The starting design is an 80-residue helical minibinder, set against a putative minor capsid protein from Treponema. The target sequence may represent a single domain of that protein.

Target sequence: MSKPIPLKLLVHTVTVRRNLGIDEDRNVIWSEPETVAPVRCEPVKAEVLAGNGVQRDDKLTLFVDCTHSAFVPEKGMQVEFLGTAYTVREATPYFADTANVHHYEAALV

Starting design: SLREEILRQIKELKKRYEKAKKIVKEKGLNAKETLDNLDIAEFFLNLKFQLWDEGKLSLAKFEEKKKEFLFHIEKVEKAQ

Every structure and every binding outcome described here comes from computational prediction, not from measurement.

The binder meets the target mainly through helix 2. Its I40, F43 and F44 cover a largely nonpolar surface that includes the target's P4, I5, P6, L9 and F63. Polar contacts flank this patch: binder D39 and K48 form salt bridges with target K8 and E105, respectively, and binder N37 hydrogen-bonds to target R40. Helix 3 lies alongside, resting F71 against the target's K45 and V48. Each trial is compared with the parent sequence, meaning the best design so far.

Trial 1 makes the edit A60->E in helix 3, and affinity is expected to stay about the same. The alanine only grazes target N52, and the glutamate finds no lasting partner. The position probably lies too near the rim for the new charge to matter, and A60 stays.

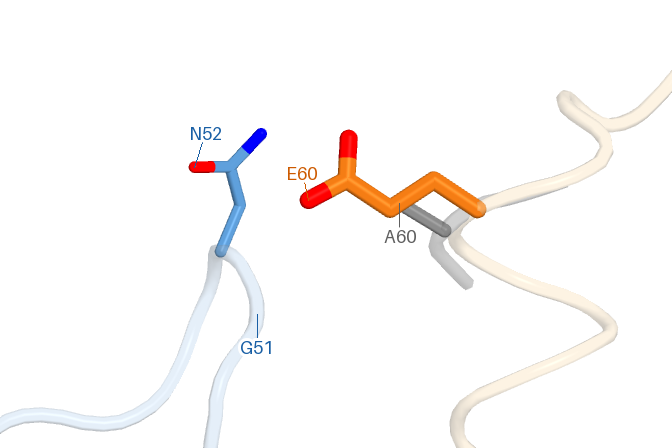
The edit A60->E near target G51 and N52, with the old side chain in gray, the new one in orange and the target's residues in blue. The close-ups each come from a single predicted structure, whose polar contacts are dashed; the text goes by what most predictions agree on, which may be fewer bonds.

In trial 2, F44->M in helix 2 is expected to enhance affinity greatly. Both side chains lie against target I5, F63 and H103, so the contacts alone do not explain the gain. One possibility is that the slender, flexible methionine fits this space with less strain than a rigid ring. M44 enters the parent sequence.

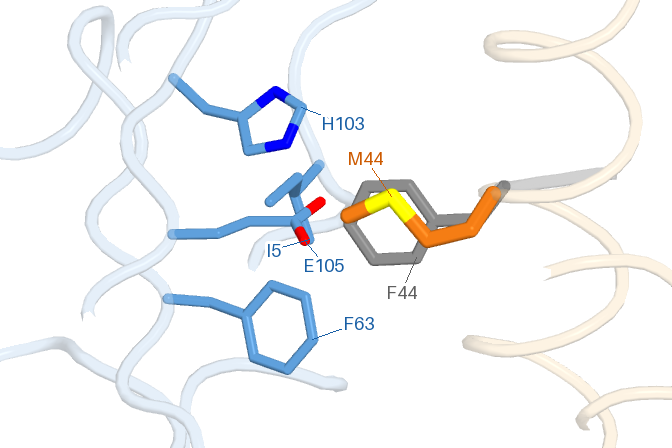
The edit F44->M, with target I5, F63, H103 and E105.

Trial 3 introduces K48->E in helix 2, and a large reduction in affinity is expected. The lysine leans on target Y94 and forms a salt bridge with target E105. With glutamate, the binder can no longer be placed reliably on the target. The likely cause is that attraction to E105 has become repulsion between two acids. The parent sequence keeps K48.

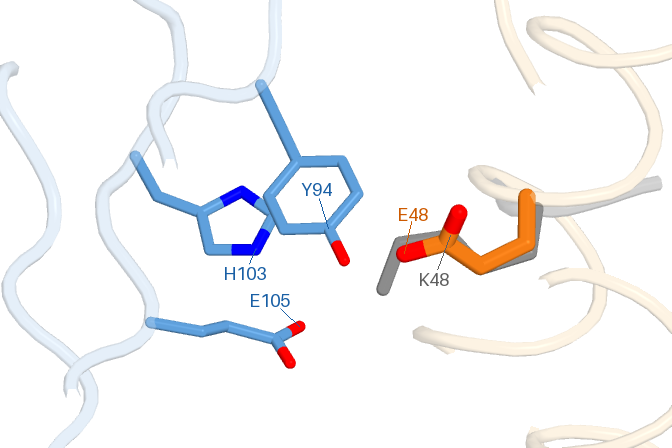
The edit K48->E beside target Y94, H103 and E105.

Trial 4, F43->V in helix 2, is expected to reduce affinity sharply. In the parent sequence, the phenylalanine spreads across the target loop from K3 to P6 and reaches target H102. The valine variant yields no trustworthy model of the complex. Valine is probably too short to cover this surface, and its branching next to the backbone is also less favorable in a helix. F43 is retained.

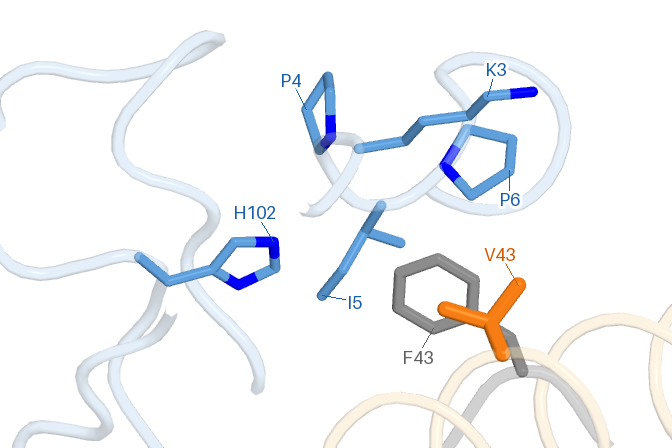
The edit F43->V, with target K3, P4, I5, P6 and H102.

The edit in trial 5 is L47->M, also in helix 2, and it is expected to reduce affinity greatly. Leucine touches target H102, while methionine touches both H102 and H103. Elsewhere, binder I40 gains contact with target F63, binder Q50 loses a hydrogen bond to target D97, and binder E54 is no longer close to that same acid. These mixed changes do not account for so large a loss. Methionine's benefit at binder position 44 does not carry over to the next helical turn, and the edit is dropped.

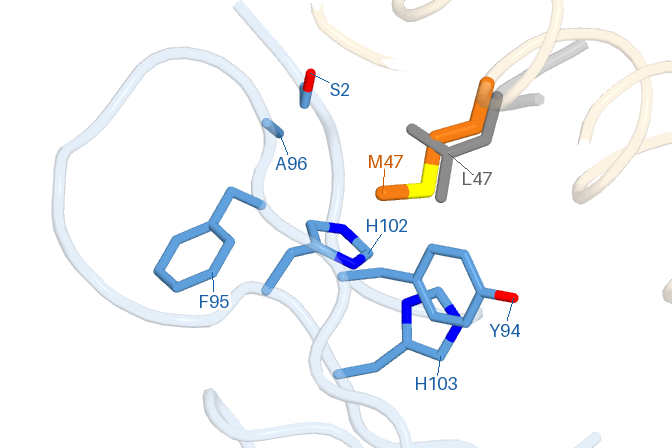
The edit L47->M among target Y94, F95, A96, H102 and H103.

Trial 6 tests D39->F in helix 2, which is expected to reduce affinity. The aspartate forms a salt bridge with target K8 and touches target L9. Phenylalanine lies against both but cannot pair with the lysine's charge, and binder K75 now sits near the like-charged target K45. In this parent sequence, the new packing apparently fails to make up for the poorer electrostatics. D39 stays.

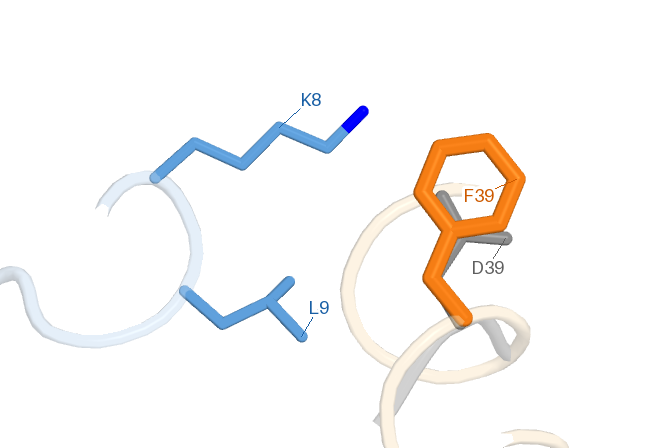
The edit D39->F next to target K8 and L9.

With L47->F in trial 7, enhanced affinity is expected. Where leucine reaches only target H102, the ring also meets target Y94, A96 and H103. Binder Q50 gives up its hydrogen bonds to target S2 and D97, and binder L57 leaves target Y94. A broad, flat side chain plausibly suits this ring-lined surface better than either leucine or methionine. The bond to D97 also disappears in trial 5, so its loss alone is a poor explanation for that result. F47 is carried forward.

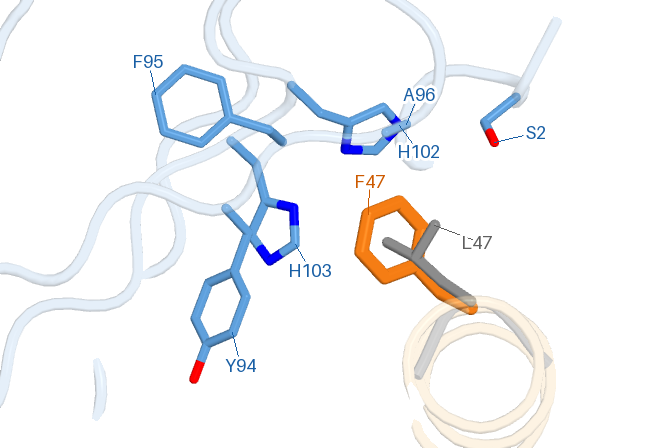
The edit L47->F, with target Y94, F95, A96, H102 and H103.

Trial 8 brings I40->F to helix 2 and is expected to enhance affinity. Isoleucine touches target L9 and R40. Phenylalanine keeps those neighbors and extends to target I5, E42 and F63, which suggests that it fills spare room between the target's loop and strands. Helix 3 gains contacts too, with binder E64 and E68 meeting target L49 and binder H72 meeting target K45. The parent sequence now carries F40, M44 and F47.

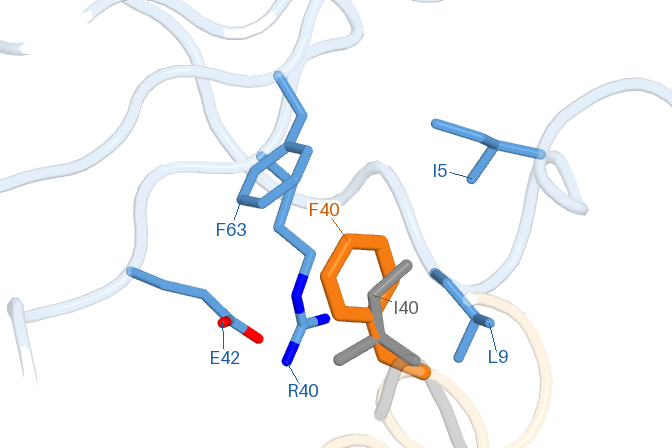
The edit I40->F among target I5, L9, R40, E42 and F63.

Trial 9 makes the edit N37->D in helix 2, with little change expected in affinity. The hydrogen bond to target R40 becomes a salt bridge, but the new negative charge also lies close to target E42. Attraction and repulsion may roughly cancel, a reminder to judge a charge against all of its neighbors. N37 remains.

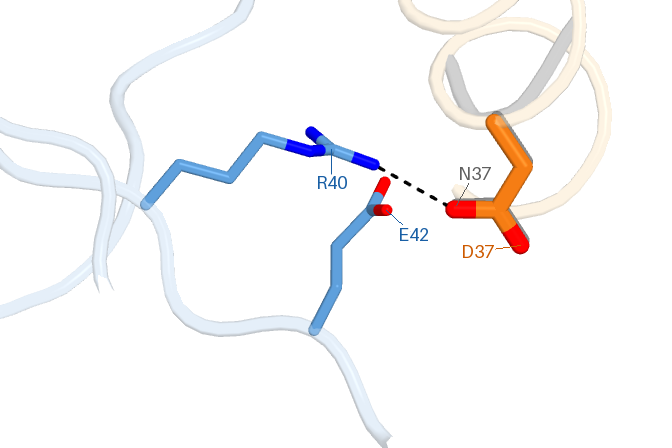
The edit N37->D beside target R40 and E42.

In trial 10, K48->R is expected to leave affinity essentially unchanged. Arginine preserves the salt bridge with target E105 and hydrogen-bonds to target Y94, which lysine simply rests against. Meanwhile, binder F43 loses contact with target K3, and binder M44 with target I5 and H103. Read alongside the glutamate variant, this suggests that positive charge matters more here than which basic residue supplies it. The parent sequence keeps its lysine.

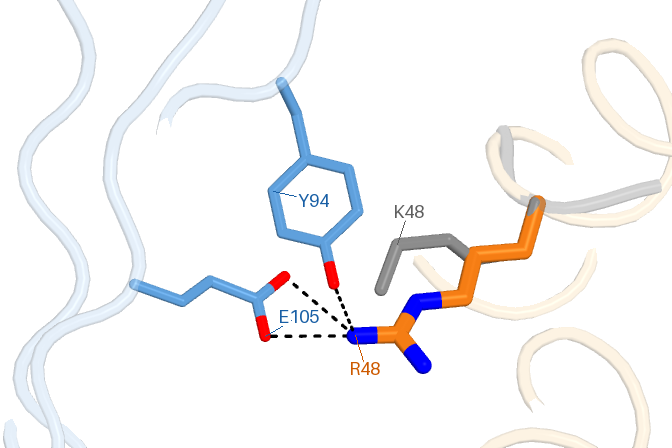
The edit K48->R, with target Y94 and E105.

For K67->M in helix 3, the edit of trial 11, no appreciable shift in affinity is expected. The lysine lies against target V48, whereas methionine only brushes it, and binder E68 moves from target L49 to V48. The more hydrophobic side chain seems to bury too little surface to help, and it is not adopted.

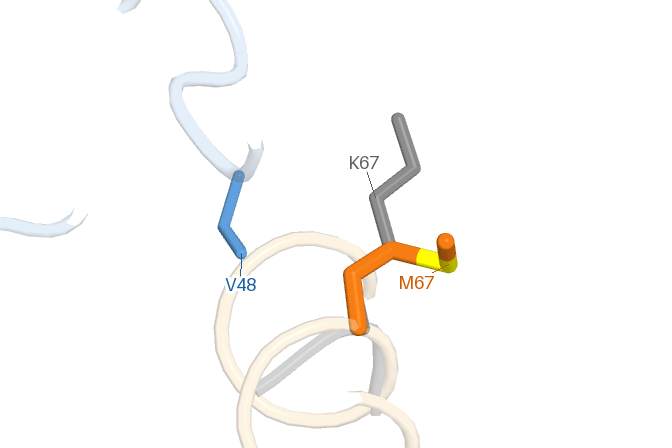
The edit K67->M near target V48.

Trial 12 introduces N37->W, and reduced affinity is expected. Tryptophan trades the hydrogen bond to target R40 for contact with target E42 and P43. Binder D36 picks up a salt bridge with R40, but binder D36 and D39 both leave target L9, and binder F40 leaves target I5. Since the similarly sized asparagine and aspartate are both tolerated, the bulky ring may be disturbing how helix 2 sits on the target loop. N37 is kept.

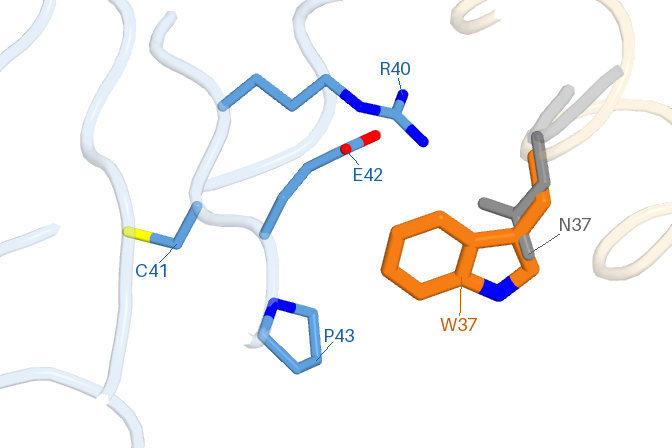
The edit N37->W, with target R40, C41, E42 and P43.

Trial 13 repeats D39->F, now in a parent sequence containing F40 and F47, and affinity is expected to hold about level. The salt bridge from position 39 is again lost, and the ring touches target P6, K8 and L9. This time binder D36 takes over the pairing with K8, which may explain the milder outcome than in trial 6, even though binder F43 loses contact with target K3 and H102. An edit's predicted effect can depend on the sequence around it. With no clear gain, D39 stays.

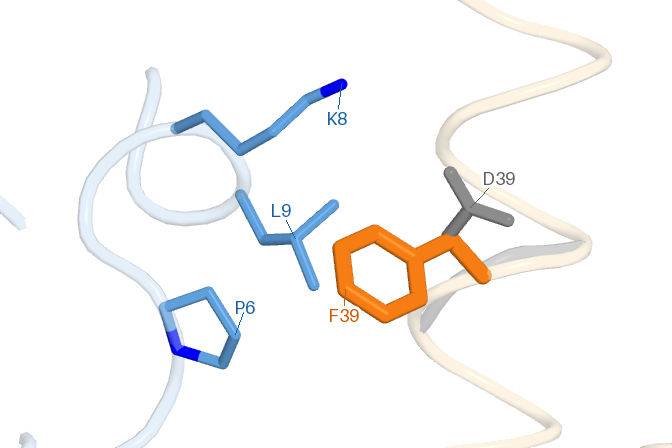
The edit D39->F beside target P6, K8 and L9.

In trial 14, F40->L is expected to reduce affinity. Leucine still meets target L9, E42 and F63 but misses target I5 and R40, and binder H72 parts from target K45. Both isoleucine and leucine fall short of phenylalanine here, so the site appears to reward the reach of the ring beyond simple hydrophobicity. F40 is retained.

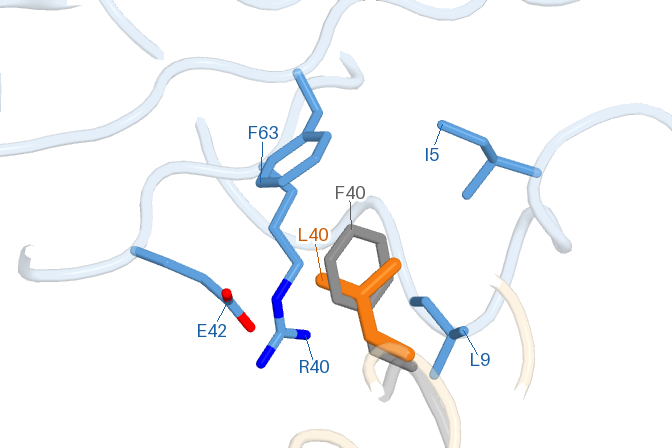
The edit F40->L, with target I5, L9, R40, E42 and F63.

Trial 15 tests Q50->I in helix 2, and the expected affinity is much the same. In the current parent sequence the glutamine has no persistent contact with the target, and isoleucine makes none either. A few contacts shift elsewhere, including the loss of binder F71's contact with target V48, but the position itself seems to contribute little. The edit is not carried forward.

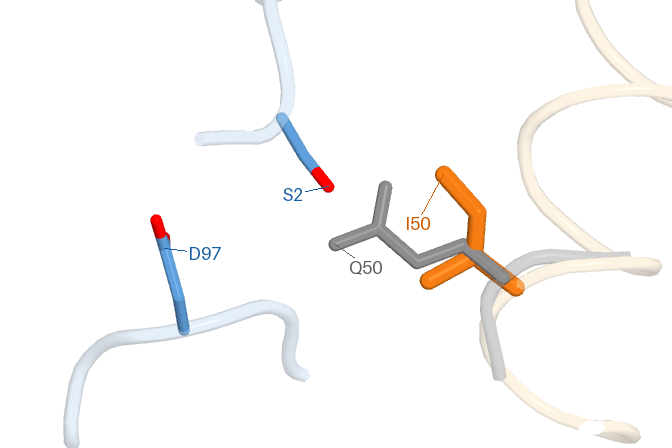
The edit Q50->I near target S2 and D97.

Trial 16, D36->W in helix 2, is expected to reduce affinity by a wide margin. The aspartate sits against target L9, while tryptophan lies against target V11 instead. Binder N37 loses its hydrogen bond to target R40, and binder F40 loses contact with target I5 and R40. New contacts, including a hydrogen bond from binder K48 to target H103, evidently do not compensate. As at position 37, a large ring may unseat the neighboring part of the helix. D36 stays.

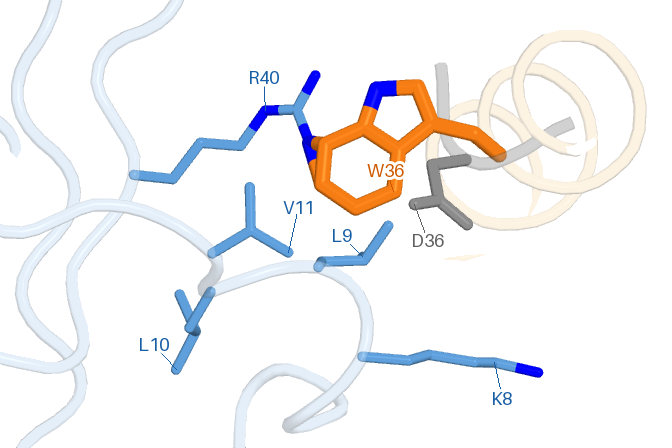
The edit D36->W, with target K8, L9, L10, V11 and R40.

The best design overall is the one from trial 8, combining I40->F, F44->M and L47->F. Together these edits are expected to enhance affinity greatly over the starting design, and the interface is predicted with confidence.

Final design: SLREEILRQIKELKKRYEKAKKIVKEKGLNAKETLDNLDFAEFMLNFKFQLWDEGKLSLAKFEEKKKEFLFHIEKVEKAQ

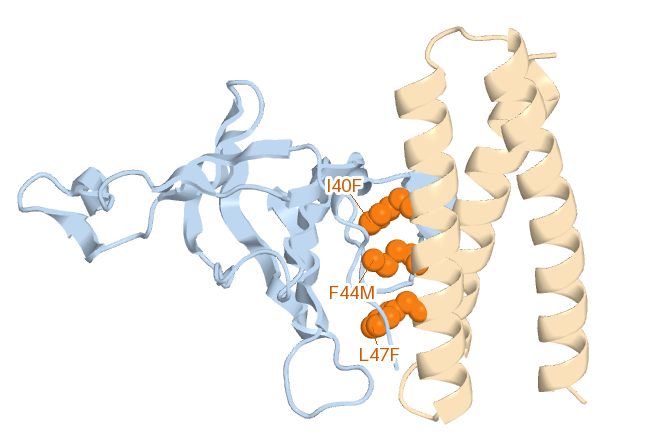
The whole final complex, with the target in pale blue, the binder in pale orange and the side chains that differ from the start as orange spheres.

Against this target, the predictions favor a hydrophobic stripe along binder helix 2, with each side chain matched to its site. Phenylalanine at position 40 spans target I5, L9 and F63, and phenylalanine at 43 covers the target loop from K3 to P6. At 44, methionine is preferred to phenylalanine against target I5, F63 and H103. At 47 the preference is reversed, with the ring lying against target Y94, A96, H102 and H103.

Around that stripe, the predictions favor a positive charge at binder position 48, either lysine or arginine, facing target E105. They also favor small polar residues at binder positions 36 and 37, and apparently an acid within reach of target K8. Helix 3 adds contacts with target K45, V48 and L49, although the edits tried at binder positions 60 and 67, like the one at 50 in helix 2, bring no predicted gain. The binder changes to avoid, according to the predictions, are a negative charge at 48, smaller aliphatic side chains in place of the rings at 40, 43 and 47, and tryptophan at 36 or 37.